Interviewer: The target is a DUF2185 domain-containing protein from Nocardioides bruguierae: MDEEHGAETDPRTDPRTGAGLGVSVSRRVHEGERPGYVVRDEPLGPHDSGWQLLVGDETPAELDDPFAIAVLPLAEVARRWPALAAVLRDGPLGGEWVRDAASGRYVPRPGEA

The starting binder is this nanobody, numbered sequentially along its chain: QVQLVESGGGLVQAGGSLRLSCAASGSIFRINAMGWYRQAPGKQREVVATSNIFGKTHYADSVKGRFTISRDNDKNTVDLQMNNLKPEDTADYYCRANATEDYEYFDDYWGQGTQVTVSS

Computed backbone of the complex, before any changes:
Amino acid sequence: MDEEHGAETDPRTDPRTGAGLGVSVSRRVHEGERPGYVVRDEPLGPHDSGWQLLVGDETPAELDDPFAIAVLPLAEVARRWPALAAVLRDGPLGGEWVRDAASGRYVPRPGEA
Amino acid sequence: QVQLVESGGGLVQAGGSLRLSCAASGSIFRINAMGWYRQAPGKQREVVATSNIFGKTHYADSVKGRFTISRDNDKNTVDLQMNNLKPEDTADYYCRANATEDYEYFDDYWGQGTQVTVSS
């Protein structure tokens, strides 16, 4: 029996979390800016949910730098940003959502190829 | 504390090959991205190749087709296979890793560097 119960297993490699799916979150969102733009791309591997949370005005340099992207468990993302829960549950691959400032809801954008 | 240890640098003739290796020591953190950077004398440090946790890689244009990054997530290691080396590849090569701990921390770690010298 593994007695290392004080260290959370990395969801990117954790066999105990079932799906073990990770969400990509820009450093700016991770550090406290509100997600304004959410997209679901094709997963890159078995532990990638395909979800990405962005402020919405990140530069190409910010988005292309993997050291400026945090990876969080899907369950933690849903818990930290409850307004996204329905999108994360129901949102299809290739979808994009933008936060509506008036309602606080994440509304779909027309899909782009 | 996380420590990154590089190995594999040295002197090689142009056209030759070297393999760099980097291992993260420390057993209690999660590594997100790993990669290799280099700095030639008098120049700024530049990205060479990166690999995220999901296996997506990126290469500087100057090394595409010659260098291959590979990563072992179980061992927290990242290697750089460098083929068809050129004198302009001469530099100190640095391993970089970042980690997200307890979903609240996002820290960068750098190795001490390993020197690669390519002679013509």
């Amino acid at each position: 029996m593994d007695e290392e119960h004080g260290a959370e297993t990395d969801p990117r490699t954790d066999p105990r979390t079932g799906a073990g799916l990770g969400v990509s979150v820009s450093r700016r969102v991770h550090e406290g800016e509100r997600p304004g733009y959410v997209v679901r791309d094709e997963p890159l591997g078995p532990h990638d949910s395909g979800w990405q949370l962005l402020v919405g005005d990140e530069t190409p340099a910010e988005l292309d730098d993997p050291f400026a992207i945090a990876v969080l468990p899907l369950a933690e993302v849903a818990r930290r940003w409850p307004a996204l829960a329905a999108v994360l549950r129901d949102g299809p691959l290739g979808g994009e959502w933008v936060r509506d400032a008036a309602s606080g809801r994440y509304v779909p954008r027309p899909g782009e190829a | 504390q996380v420590q990154l240890v590089e190995s594999g640098g040295g002197l090689v003739q142009a056209g030759g090959s070297l393999r760099l290796s980097c291992a993260a020591s420390g057993s209690i953190f999660r590594i997100n991205a790993m990669g290799w950077y280099r700095q030639a004398p008098g120049k700024q440090r530049e990205v060479v190749a990166t690999s995220n946790i999901f296996g997506k890689t990126h290469y500087a244009d100057s090394v595409k087709g010659r260098f291959t990054i590979s990563r072992d997530n179980d061992k927290n290691t990242v290697d750089l296979q460098m083929n068809n080396l050129k004198p302009e590849d001469t530099a100190d090569y640095y391993c970089r890793a970042n980690a997200t701990e307890d979903y609240e921390y996002f820290d960068d770690y750098w190795g001490q560097g390993t020197q690669v010298t390519v002679s013509s």

How does it sit?

Designer: Every structure and binding change here is computed, not observed. The binder's Ala33, Tyr37, Thr50, Arg96 and Asn98 gather around target Phe67. In CDR2, Ile53 and Phe54 cover target Val71, while CDR3 reaches target Arg27, Leu72 and Pro73. Swaps carry forward only when they improve the prediction.

Interviewer: The first round is Y103R. This CDR3 tyrosine lies against target Leu72, Pro73 and Glu76, its backbone hydrogen-bonding to His30 and Arg80. Is it an improvement?

Designer: No, it's predicted to be on par. Arginine finds no lasting partner, but new contacts may compensate: binder Asn32 reaches target Ala70 and Val71, and binder Phe106 meets target His30.

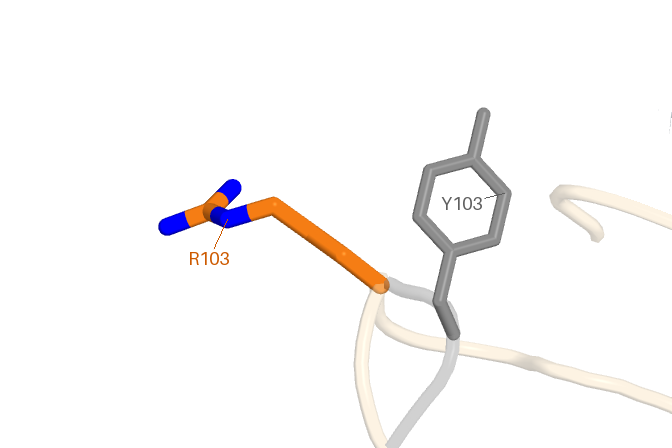
Y103R, with the old side chain gray and the new orange; target residues, blue in close-ups, are too distant to appear here. Only one of the repeated predictions is pictured each time, with dashes for its possible hydrogen bonds; the text goes by what most predictions agree on, which may be fewer bonds.

Interviewer: CDR3's Phe106 rests on target Arg27 and Phe67 through Ala70. Before I order F106R, does it hurt binding?

Designer: Yes, predicted binding suffers. Those contacts vanish, the pose shifts, and binder Lys56 leaves target Leu44. A charge probably suits this largely nonpolar patch poorly.

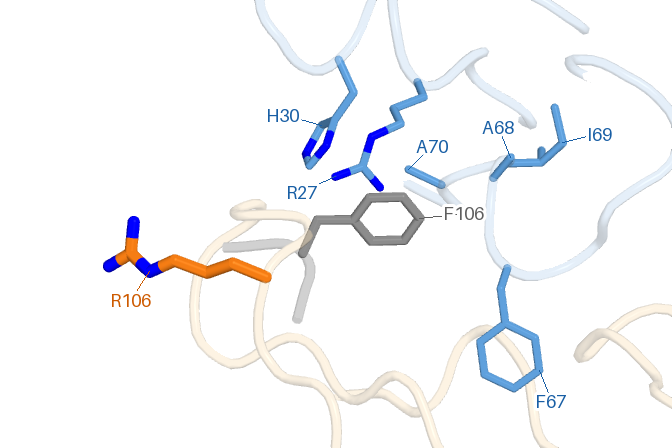
F106R with target Arg27, His30 and Phe67 through Ala70.

Interviewer: CDR3's Asp108 forms a salt bridge with target Arg27. Is D108W predicted to bind more strongly?

Designer: No, far more weakly, with no reliable placement. Trading a complementary charge for a bulky ring is the likely cause.

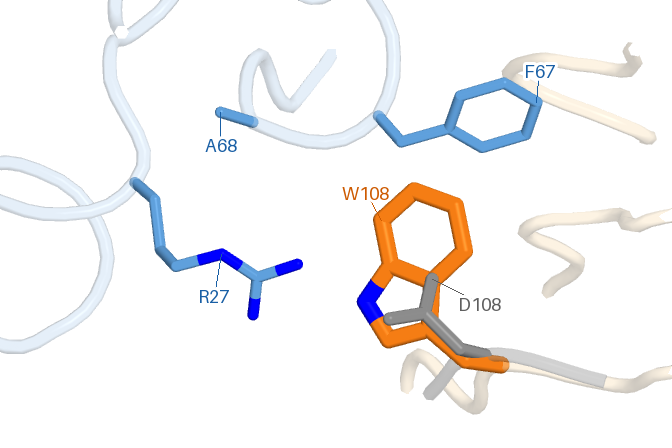
D108W on the earlier pose, with target Arg27, Phe67 and Ala68.

Interviewer: A33L+T50V+Y103F+F106Y changes both those aromatics, plus two residues touching target Pro66 and Phe67. Does it improve on the best design so far?

Designer: No, it's a large predicted step backward, with no dependable pose. Crowding near target Phe67 is possible, but no single swap can be blamed.

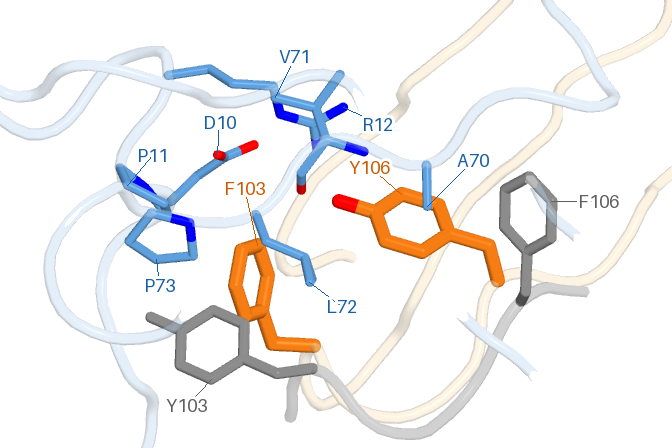
Y103F+F106Y on the earlier pose, with target Ala70 through Pro73.

Interviewer: CDR3's Arg96 leans on target Phe67. Does R96I hurt?

Designer: Yes, modelled binding suffers, and the placement becomes uncertain. Arginine's long, flat-tipped side chain may cover the ring in a way branched isoleucine cannot.

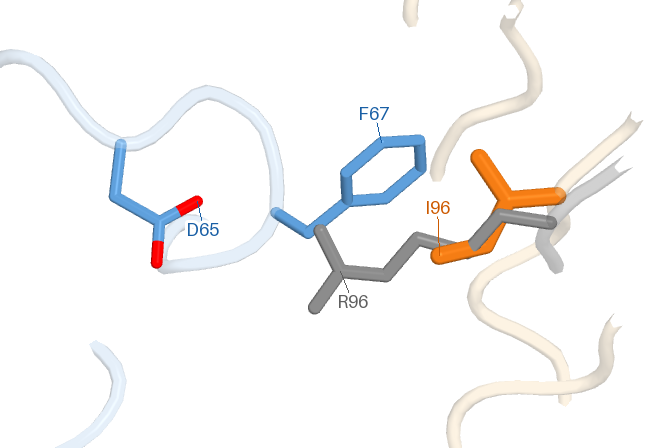
R96I with target Asp65 and Phe67.

Interviewer: In A33I+R96S+T100R+Y105F, the first two positions contact target Phe67. Binder Thr100 grazes target His30, Ala70 and Leu72, and binder Tyr105 grazes that histidine. Is stronger binding predicted?

Designer: No, it appears much weaker, and no convincing pose emerges. Disturbing the fit around target Phe67 could contribute, though the swaps aren't separated.

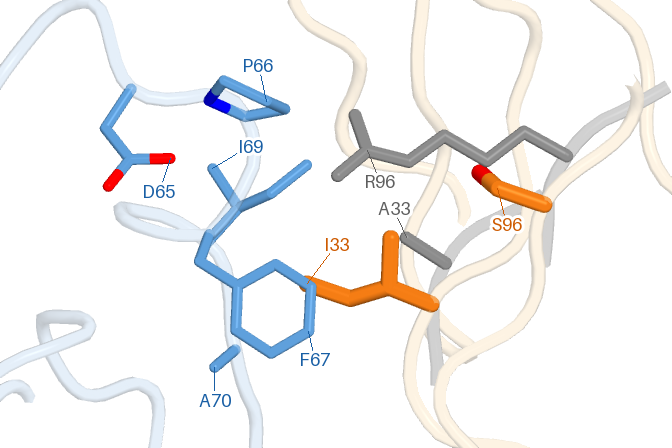
A33I+R96S with target Asp65, Pro66 and Phe67.

Interviewer: CDR1's Arg30 only brushes target Pro11 and Arg12. Is R30I an improvement?

Designer: Yes, a predicted improvement, and it's kept. Isoleucine lightly touches target Arg16, Thr17, Val71 and Pro73, while binder Asn32 gains a hydrogen bond to target Pro66's backbone. Removing a positive charge near target arginines may help.

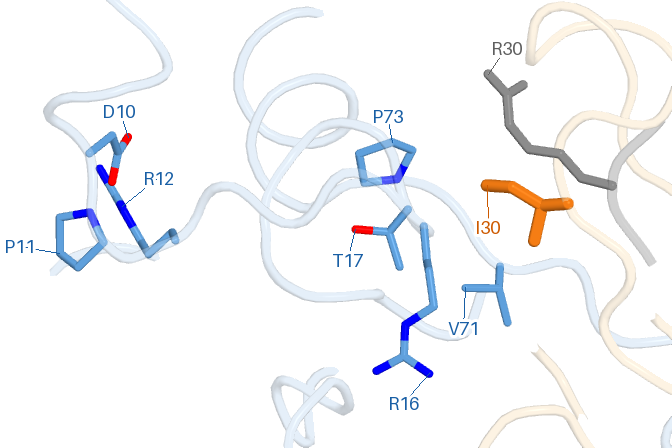
R30I with target Pro11, Arg12, Arg16 and Val71.

Interviewer: Take A33W+T50E+F54Y+T100L. Binder Ala33 and Thr50 touch target Phe67, binder Phe54 spans target Gly22, Leu44, His47, Asp48 and Val71, and binder Thr100 is peripheral. Does it hurt?

Designer: Yes, predicted binding suffers badly, leaving no trustworthy pose. Bulk and charge beside target Phe67 are plausible causes, neither isolated.

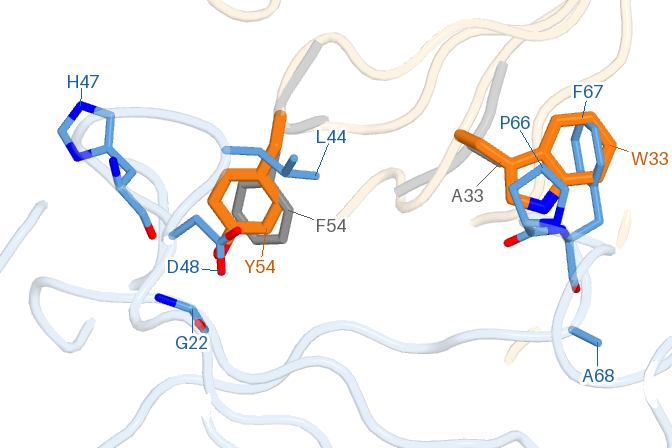
F54Y+A33W on the earlier pose, with target Leu44, His47, Pro66 and Phe67.

Interviewer: CDR1's Asn32 hydrogen-bonds to the target backbone at Pro66 and Ile69 and touches Val71. N32Q+A33W+R96S+A97G also changes three positions near target Phe67. Is it predicted to bind more strongly?

Designer: No, far more weakly. Without a credible pose, I can only suspect that the site for target Phe67 is distorted.

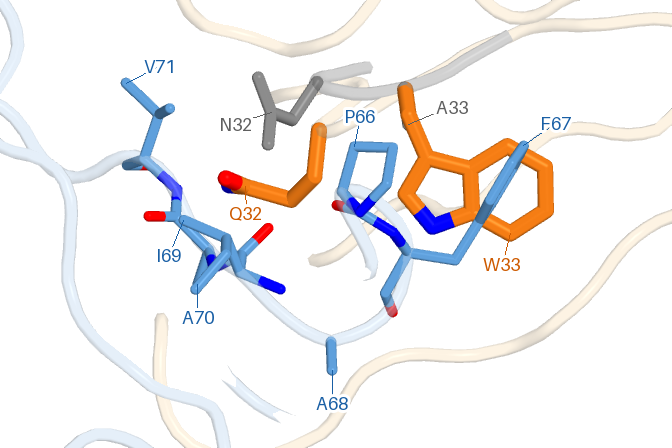
N32Q+A33W on the earlier pose, with target Pro66 through Val71.

Interviewer: CDR3's Ala97 skims target Phe67. Does A97I beat the best design so far?

Designer: No, it's a predicted step backward. Isoleucine still only skims that ring. Binder Phe29 gains a backbone hydrogen bond with target Arg12, but binder Asn32 loses its contacts, suggesting the added bulk displaces CDR1.

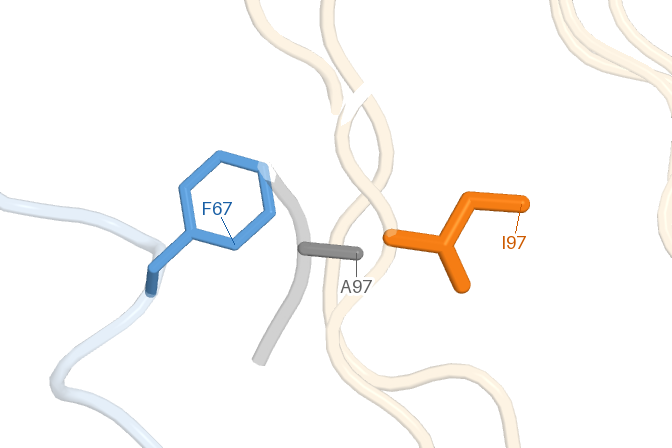
A97I with target Phe67.

Interviewer: Back to binder Asn32, bonded to target Pro66 and Ile69. Before I order N32Q alone, does it hurt?

Designer: No, it's actually predicted to help, and it joins R30I. Glutamine hydrogen-bonds to the target backbone at Ile69 and Val71 and rests on Ala70, so its extra reach probably suits that strand. The pose shifts: binder Asn52 meets target Pro66, and binder Lys56 reaches target Leu63 and Asp64, while binder Ala33, Tyr37 and Asn98 give up some contact.

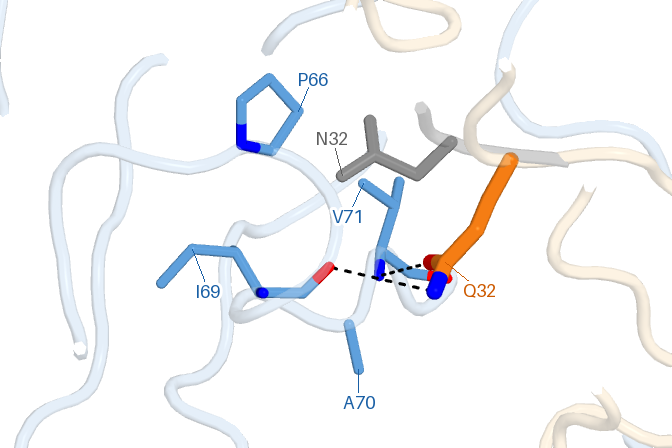
N32Q with target Pro66, Ile69, Ala70 and Val71.

Interviewer: Next is F54L+K56L+T57I+N98S. Binder Phe54 holds its earlier patch, and binder Lys56 contacts target Leu44, Leu63, Asp64 and Pro66. Binder Thr57 brushes that proline, and binder Asn98 touches target Phe67. Is stronger binding predicted?

Designer: Yes, it appears stronger, and all four are kept. Leu54 retains target Gly22, Asp48 and Val71, Leu56 retains target Leu44 and Pro66, and the other two touch what they did before. Leucine may suit those nonpolar neighbours better than lysine, but the credit belongs to the group.

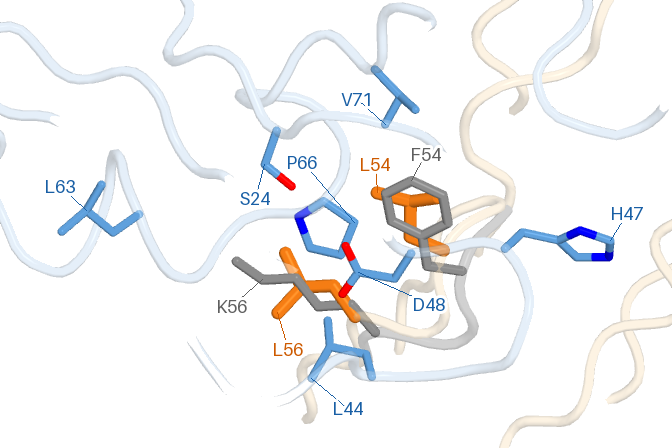
F54L+K56L with target Leu44, Asp48, Pro66 and Val71.

Interviewer: Binder Ile53 now touches target Arg16 and Val71, and binder Gly55 and Leu56 adjoin target Leu44. Binder Tyr103 hydrogen-bonds to target Thr13's backbone and lies on Pro15, Leu72 and Pro73. Is I53R+G55D+L56F+Y103F an improvement?

Designer: No, a large predicted step backward. Arg53 loses target Arg16, and Phe103 loses target Thr13 and Pro15, despite gains such as Asp55 against target Leu44 and Phe56 reaching target Asp64. Charge repulsion and the missing hydroxyl could both contribute.

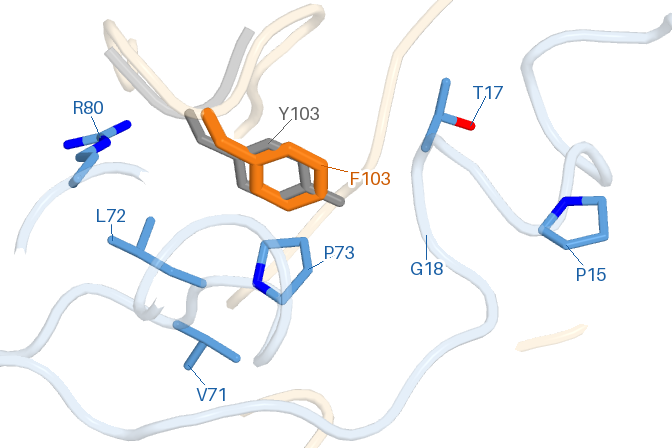
Y103F with target Pro15, Leu72, Pro73 and Arg80.

Interviewer: CDR1's Ala33 sits against target Phe67. Does A33Y hurt?

Designer: Yes, predicted binding suffers greatly. Tyrosine touches target Pro66 and Phe67 and hydrogen-bonds to the proline's backbone, but the pose moves. Binder Asn52 and Leu56 leave that proline, and binder Glu104 loses its salt bridge to target Arg80. The ring probably acts as a wedge, consistent with every combination that enlarges this position.

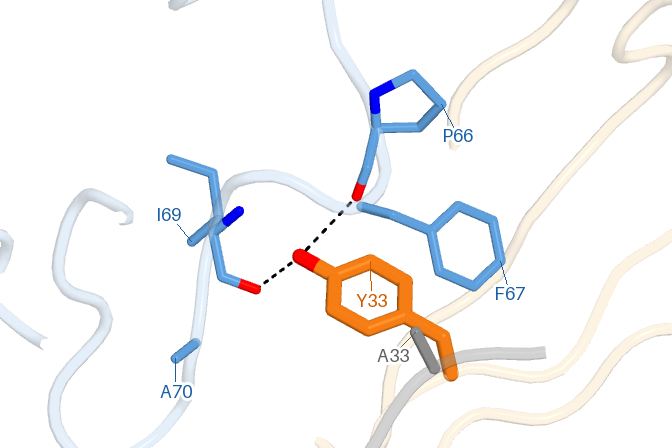
A33Y with target Pro66, Phe67, Ile69 and Ala70.

Interviewer: I30A+Q32L+G55V+Y103R changes binder Ile30, now without a steady partner, and Gln32, bonded to target Val71, plus the same glycine and tyrosine. Is it predicted to bind more strongly?

Designer: No, far more weakly, with no settled placement. Leucine's side chain cannot make glutamine's hydrogen bond, which may be part of it.

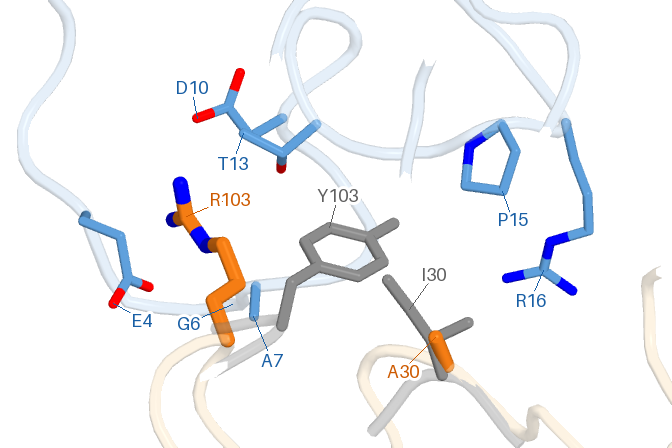
Y103R+I30A on the earlier pose, with target Thr13, Pro15 and Arg16.

Interviewer: I30L+N52Q+L56F+Y103L replaces that isoleucine and tyrosine, plus two CDR2 residues on target Pro66. Is it an improvement?

Designer: No, it's predicted to be much worse, and the pose is unresolved. Losing the tyrosine's contacts or crowding target Pro66 might explain it.

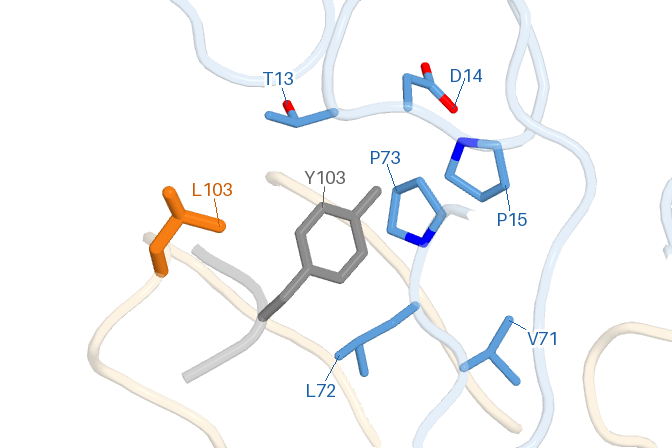
Y103L on the earlier pose, with target Thr13, Pro15, Leu72 and Pro73.

Interviewer: Which design comes out best?

Designer: R30I+N32Q+F54L+K56L+T57I+N98S, predicted to bind far better than the start, with a confidently modelled interface: QVQLVESGGGLVQAGGSLRLSCAASGSIFIIQAMGWYRQAPGKQREVVATSNILGLIHYADSVKGRFTISRDNDKNTVDLQMNNLKPEDTADYYCRASATEDYEYFDDYWGQGTQVTVSS

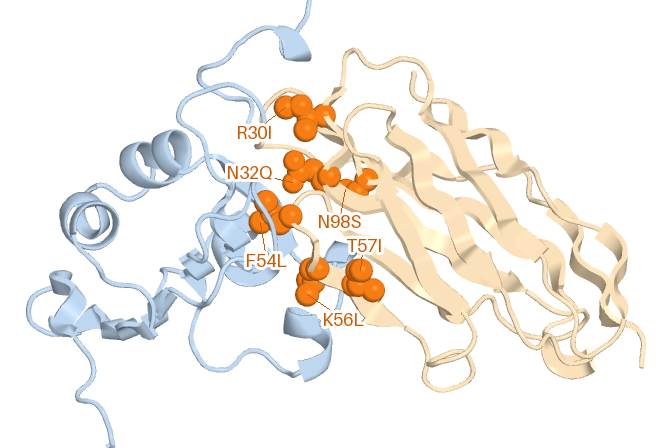
The whole complex, with the target pale blue, the binder pale orange and changed side chains as orange spheres.

Interviewer: What does this target want from a binder?

Designer: The predictions favor a close fit around target Pro66 and Phe67, supplied by the binder's small Ala33 and long Arg96, with Thr50, Asn52, His58 and Ser98. They favor glutamine at binder position 32 to reach target Val71's backbone, isoleucine over arginine at 30, and, as a group, nonpolar side chains at 53, 54 and 56.

In CDR3, aromatic Phe106 covers target His30 and Ala70, and Glu104 pairs with target Arg80, though close to the target's like-charged Glu76. Binder Tyr103 contacts broadly, yet arginine is tolerated there in the starting design. The predictions argue against bulk at binder positions 33 and 97, isoleucine at 96, arginine at 106 and tryptophan at 108, and against gaining local contacts at the expense of the surrounding fit.